Researcher: What surface does this nanobody cover on its target, the 16S rRNA methyltransferase RsmD from Lentisphaerota?

The target sequence is: MRIISGKARSIRLQAPPGSGLRPTEDRVKEALFAILGDLRDKNVLDLFAGSGALGLEALSRGAGTVFMLEKNPAHVLCMEKNLAAVRKAIGPDCGQVKIVTADAQHTSRVLSDWSGKFAVILADPPYNPPPGAFGGAALLQQPEFAAWAGTDCLLVLEHQYGEELPLFPHSPWHLLRQKRFGIRALSFLSQKNEPS

The starting nanobody is: EVQLVESGGGVVQPGGSLRLSCAASGFTFDDDVMYWYRQAAGIERELIARILINGSARYVDSVKGRFTISRDNSENTMYLQMNSLRAEDTGLYYCAKVDLINISRRHFIWGQGTLVTVSS

Computed backbone of the complex, before any changes:
Amino acid sequence: MRIISGKARSIRLQAPPGSGLRPTEDRVKEALFAILGDLRDKNVLDLFAGSGALGLEALSRGAGTVFMLEKNPAHVLCMEKNLAAVRKAIGPDCGQVKIVTADAQHTSRVLSDWSGKFAVILADPPYNPPPGAFGGAALLQQPEFAAWAGTDCLLVLEHQYGEELPLFPHSPWHLLRQKRFGIRALSFLSQKNEPS
Amino acid sequence: EVQLVESGGGVVQPGGSLRLSCAASGFTFDDDVMYWYRQAAGIERELIARILINGSARYVDSVKGRFTISRDNSENTMYLQMNSLRAEDTGLYYCAKVDLINISRRHFIWGQGTLVTVSS
Repeated sequence: MRIISGKARSIRLQAPPGSGLRPTEDRVKEALFAILGDLRDKNVLDLFAGSGALGLEALSRGAGTVFMLEKNPAHVLCMEKNLAAVRKAIGPDCGQVKIVTADAQHTSRVLSDWSGKFAVILADPPYNPPPGAFGGAALLQQPEFAAWAGTDCLLVLEHQYGEELPLFPHSPWHLLRQKRFGIRALSFLSQKNEPS
Repeated sequence: EVQLVESGGGVVQPGGSLRLSCAASGFTFDDDVMYWYRQAAGIERELIARILINGSARYVDSVKGRFTISRDNSENTMYLQMNSLRAEDTGLYYCAKVDLINISRRHFIWGQGTLVTVSS
């Protein structure tokens, strides 16, 4: 796994040994960040950060501020190591970075000071969470997350292709676009109900 | 320029059928999630159906079982087959998508609408 583009291009990222973390494919990252475009001065949240692959890619591409949430402390330690390598490669112009050890279900509480401030939220949750575990479907059904994220936020969710997201017809989230990568999909969501 | 153009509206008696078309130009909608909305006089536009890139569809309860959304990506065209039409289905029907260029430029694109009138 590596950084694809930006000032930290080609930096290799580590995963914790035996972690079972699913690496994001280079072609998925390339497609995602091509759609996002220019990230300079943007605030980006990597909500299920794992090794930090998505958040660190955003940082390499010039994001102004990157938050990375991960609940597993061993994954956080790995992510800190990856951040050190990426920050060194970027140099003094590196954006602001915050790693938060937290469960994504508590995002609106632990980041309450950042309500409405993220231009992009990236979410790559586990595909089939155990019963009671928090995942992508649960995230989309949280009214407090939707209110906290606000209407100017683009949410990008990775999930299994063919999974029915719990949106229709009453969710504040609208599907904008969906890209397929074999058994995976990226869904792009926004809360604007009436286009201008 | 991205455009959506609806057609196929008309006047029909209760219980009748109509087939609406939405022709897209200026883009290829292989990756686009597409929507049908309708608007009765004096009411806000309401979402009635959504179709994913693989043809998977969802409907609001008021049209479920009577309306079928489909798409032909090779023709850049989406369809709405409306059966068992009722007076409450009368309205202006719009197809819609969101144009997502980057995080700074996204907005819904609407067609001009096609009028469906269900009356005796």

Modeller: It covers the strand from target H174 to K179, neighbouring strand residues such as L154 and S190, and a loop bearing E164 and F168. All structures and outcomes here are computed, not measured, with binding judged by a model's score for the interface. Numbering is sequential along each chain rather than by an antibody scheme, and each variant is compared with its parent, the best design so far.

Researcher: What do the binder substitutions D31Q and Y35L do in CDR1?

Modeller: The variant is far inferior by the score. In the parent, D31 forms a salt bridge with target K179, and Y35 hydrogen-bonds to the backbone of target L175. Glutamine lacks the charge and leucine the hydroxyl, so either loss may matter, but no reliable pose emerges.

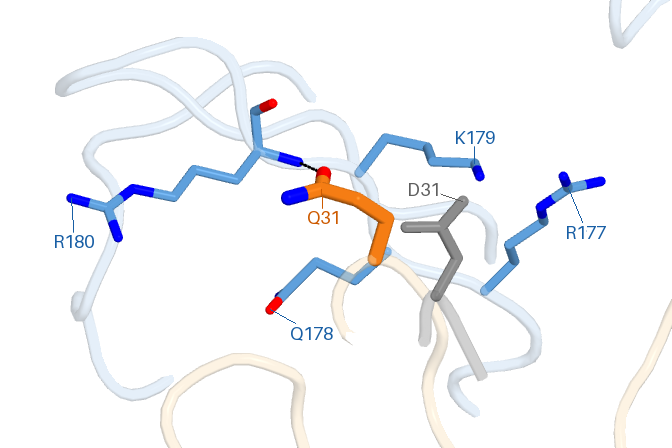
D31Q is shown near target R177, Q178 and K179, with the old side chain gray, the new one orange and target residues blue. Throughout, dashed lines are the polar contacts of just the one model drawn; the description keeps to bonds found in a majority of the models.

Researcher: And D31F with N102M in CDR3?

Modeller: By the score, this is far inferior. Phenylalanine cannot replace D31's charge beside target R177 and K179, while N102 only grazes target I35 and L36. That suggests position 31, though the variant's placement is uncertain.

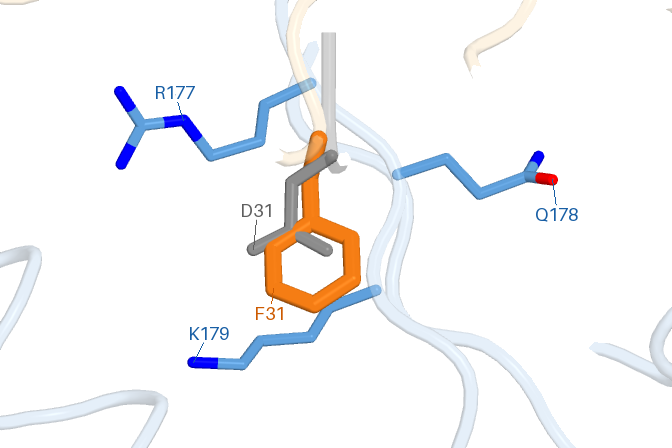
D31F is shown beside target R177, Q178 and K179.

Researcher: What about R50Y and R58F in CDR2?

Modeller: That pair is far inferior by the score, with no dependable pose. Both arginines form salt bridges with target E164 and rest against F168. Aromatic rings might suit F168, but they cannot balance the glutamate's charge.

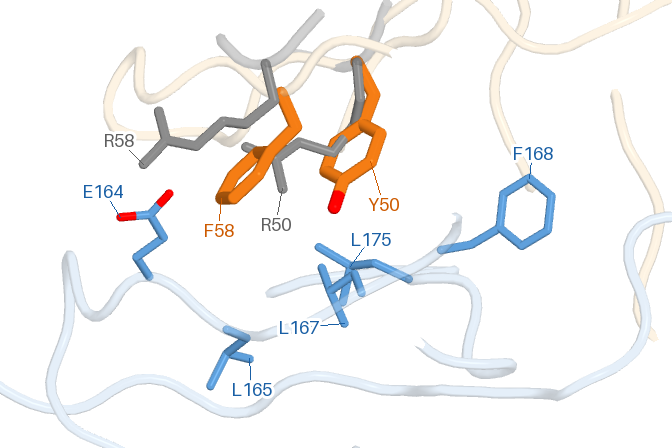
R50Y and R58F are shown near target E164, F168 and L175.

Researcher: How do Y35S, S104G and F108M fare?

Modeller: They are far inferior by the score. Serine is probably too short for Y35's bond to target L175, and methionine removes the CDR3 ring lying against target H174. S104 only brushes target K42. No clear pose emerges, and the effects cannot be separated.

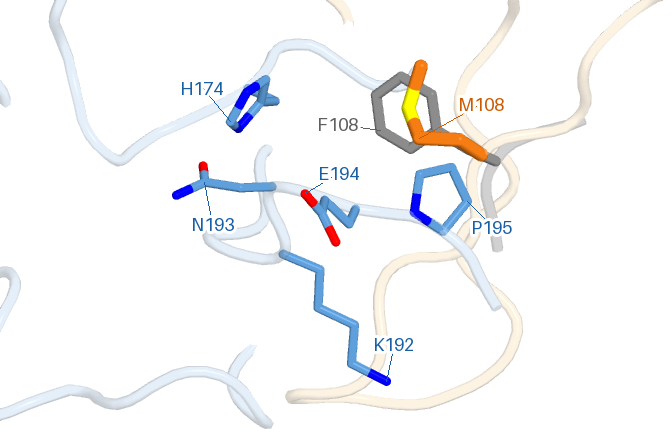
F108M is laid onto the parent's pose near target H174 and K192.

Researcher: What happens with R58Y, I101W and I103N?

Modeller: The result is far inferior by the score and cannot be placed reliably. Tyrosine gives up R58's charge, and asparagine makes polar a side chain that touches target L36, K42 and V120. I101 has no steady contact to lose.

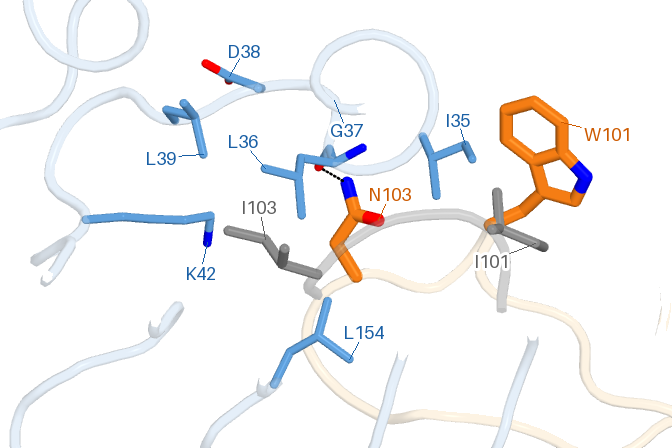
I103N and I101W are shown near target I35, L36, K42 and L154.

Researcher: And R58Y paired with V98S?

Modeller: This too is far inferior by the score, with an unresolved pose. Besides removing a salt bridge to target E164, it puts a hydroxyl where CDR3's V98 meets target L176, plausibly a poor match for leucine.

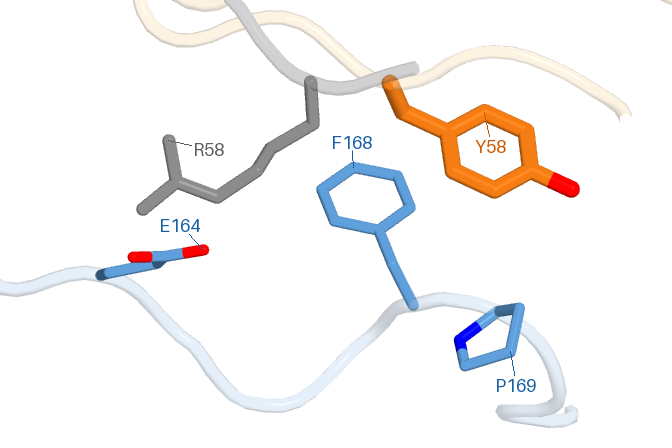
R58Y is shown beside target E164, F168 and P169.

Researcher: What of I53M, R58K and L100N?

Modeller: The variant is inferior by the score. I53 has no steady contact and lysine keeps the charge, whereas L100 nestles among target I35, L154, L176 and F188. A polar amide in that hydrophobic patch is a likely cost, though no trustworthy pose confirms it.

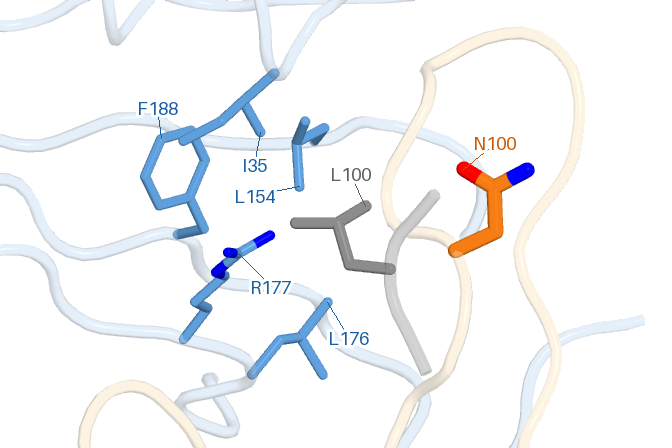
L100N is shown among target I35, L154, L176 and F188.

Researcher: Suppose the substitutions are R50L and R106L?

Modeller: The score rates that far inferior, and the pose is uncertain. R50 pairs with target E164, while CDR3's R106 hydrogen-bonds to target S190 and the D152 backbone. Leucine's side chain can make none of these polar interactions.

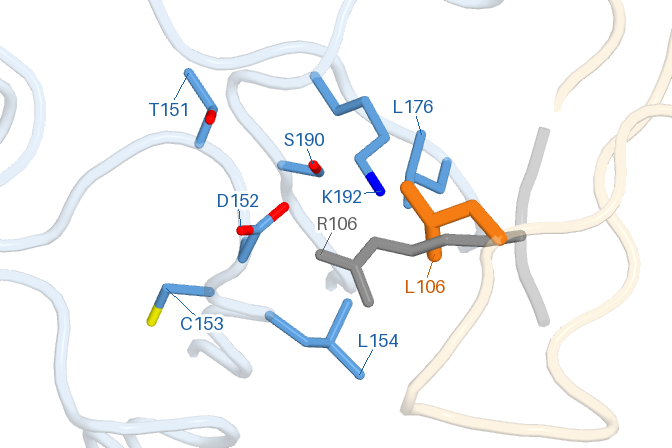
R106L is shown near target D152, L154, L176 and S190.

Researcher: How about V33L with Y59I?

Modeller: It is far inferior by the score. V33 sits against target L175 and R177, while Y59 only skims target F168. The larger leucine may crowd the strand, but without a settled pose that remains a guess.

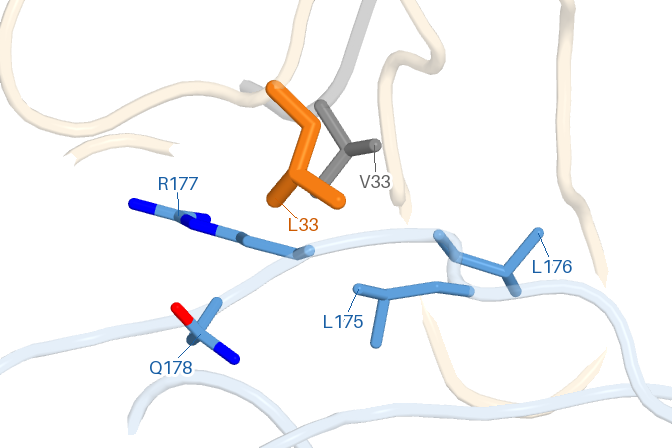
V33L is shown along target L175 to Q178.

Researcher: What do D32N, R58K and I101P give?

Modeller: This variant is far superior by the score and becomes the parent. Where I101 has no steady contact, P101 lies against target D152, C153, L154 and S190. K58 keeps the salt bridge to target E164, and N32 now lightly touches target L176 and R177. The pose shifts: D31 gains a salt bridge with target R177, while L100 leaves target F188. Proline may both fill a surface and stiffen CDR3, but its contribution is not isolated.

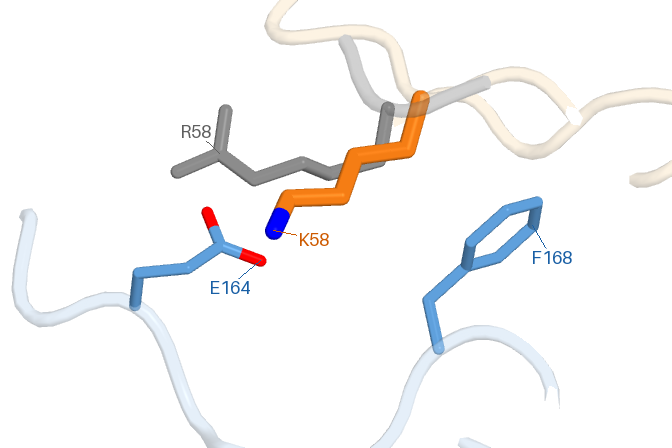
R58K is shown beside target E164 and F168.

Researcher: On that parent, what about K58F, L100V and H107Q?

Modeller: They are far inferior by the score, leaving no credible pose. The parent's H107 hydrogen-bonds to target H174, S190 and the backbone of Q191 and K192, a network glutamine may not reproduce. Phenylalanine also removes K58's charge, and valine has less reach toward target L154 and L176.

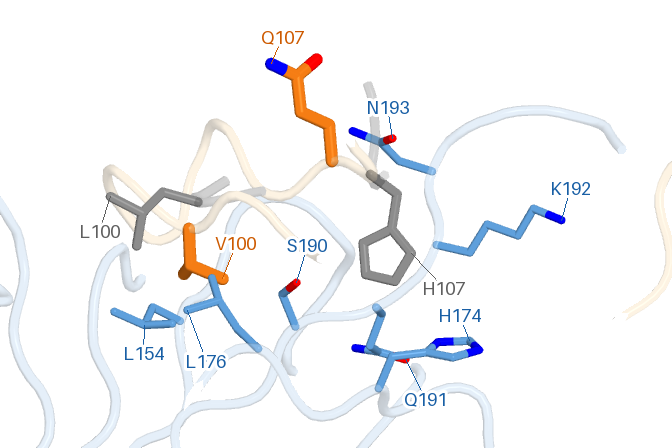
H107Q and L100V are laid onto the parent's pose near target L154, H174, L176 and S190.

Researcher: And N32P with L100F?

Modeller: By the score, the pair is far inferior. F100 reaches target I35, R177 and F188 but leaves L176, and P32 has no steady contact. The pose shifts, and binder D31 and V33 lose their backbone hydrogen bonds to target Q178 and L176. Either proline's constraint or phenylalanine's bulk could disturb that pairing.

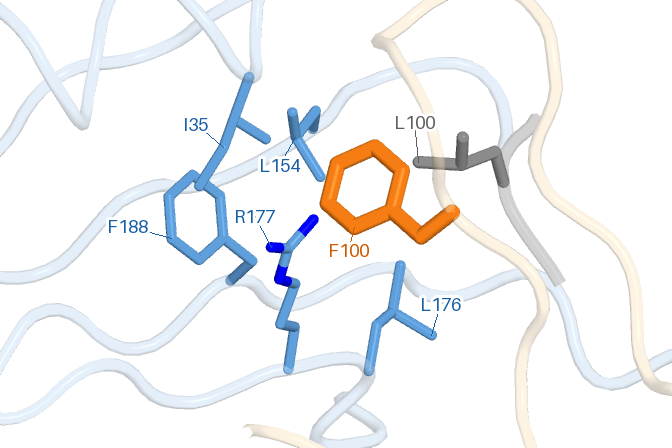
L100F is shown near target I35, L154 and F188, with the parent laid onto the new pose.

Researcher: What comes of M34L and I53P?

Modeller: The variant is superior by the score, so both substitutions carry forward. Position 34 has no steady target contact either way, and P53 touches target Q178 as isoleucine does. Nearby, N54 gains a hydrogen bond to target Y161, and packing against target R177 passes from D31 to V33. Subtle reshaping of the loops by either substitution could explain this.

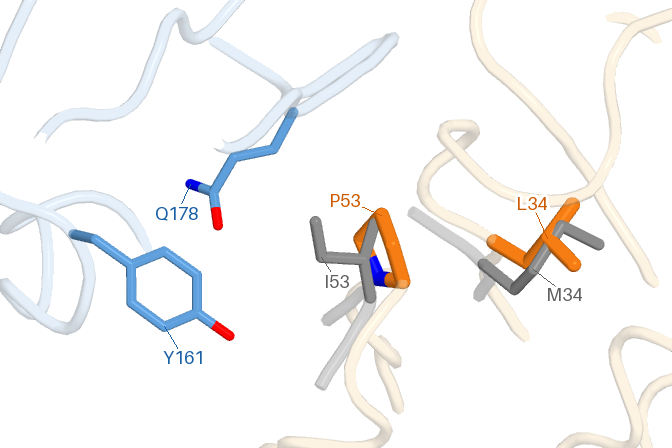
I53P and M34L are shown with target Y161 and Q178.

Researcher: How do Y35W, P53L and Y59R compare?

Modeller: They are far inferior by the score, without a convincing pose. Y35 rests on target H174 and bonds to the L175 backbone, where bulkier tryptophan may not fit. The variant also replaces the proline beside target Q178 and adds charge near F168.

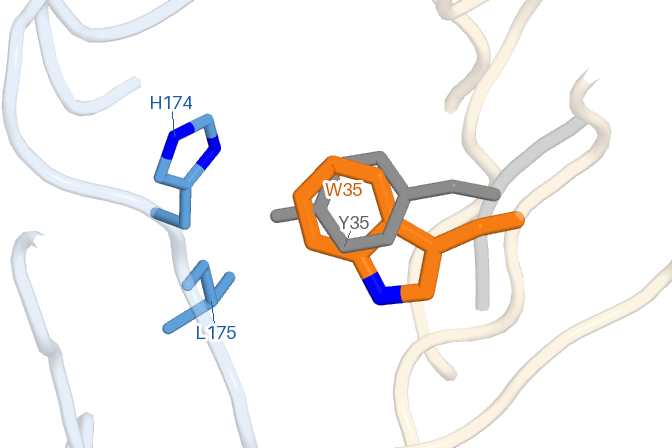
Y35W is shown beside target H174 and L175.

Researcher: What about Y35H and F108Y?

Modeller: That combination is far inferior by the score. Both original rings lie against target H174. In the shifted pose, H35 merely grazes target L175 without the hydrogen bond, and Y108 only brushes target H174, K192 and E194. Keeping both positions aromatic is apparently not enough.

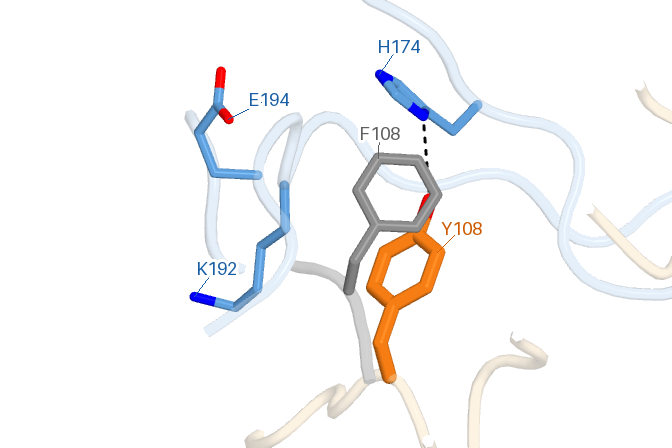
F108Y is shown near target H174, K192 and E194.

Researcher: And K58R, H107Q and F108L?

Modeller: The score rates this inferior, and the binder adopts a different pose. Q107 loses histidine's network, L108 meets target P195 instead of H174, and R58 touches target F168 and P169 but not E164. Lost contacts around H174 may be the cost.

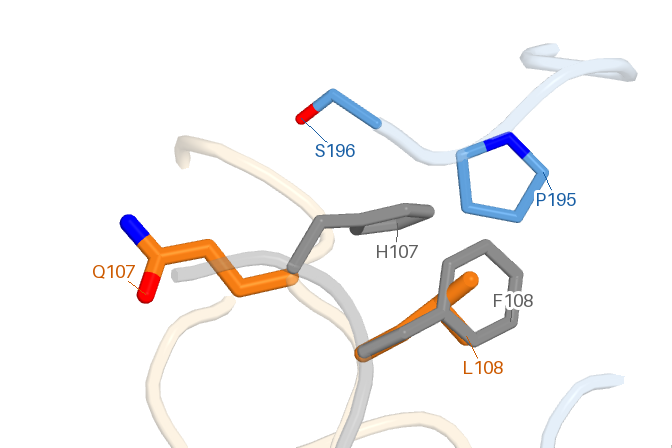
H107Q and F108L are shown near target P195 and S196, with the parent laid onto the new pose.

Researcher: Which design is best overall?

Modeller: The one carrying D32N, M34L, I53P, R58K and I101P. It is far superior to the start by the score, and its interface is confidently predicted.

Its sequence is: EVQLVESGGGVVQPGGSLRLSCAASGFTFDDNVLYWYRQAAGIERELIARILPNGSAKYVDSVKGRFTISRDNSENTMYLQMNSLRAEDTGLYYCAKVDLPNISRRHFIWGQGTLVTVSS

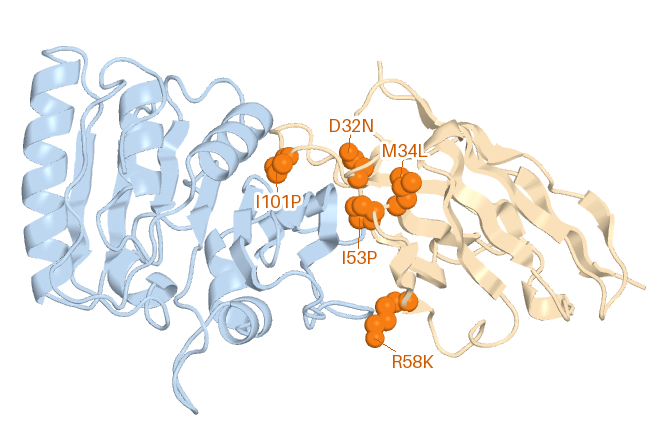
The final complex shows the target in pale blue, the binder in pale orange and side chains that differ from the start as orange spheres.

Researcher: So what does this target want from a binder?

Modeller: The predictions favor CDR1 pairing with the target strand through the backbones of D31 and V33, with D31's acid beside target R177 and Y35's hydroxyl reaching target L175. They favor positive side chains at binder 50 and 58 near target E164, and hydrophobic L47 and V60 against target F168. In CDR2, P53 meets target Q178 and N54 bonds to target Y161. In CDR3, aliphatic V98 and L100 cover target L176, compact P101 sits by target L154, and the rings of H107 and F108 meet target H174.

They disfavor variants that remove those charges, replace Y35 or H107, make the hydrophobic contacts polar, or disturb the backbone pairing. Because every variant combines substitutions, these preferences are inferences about each position.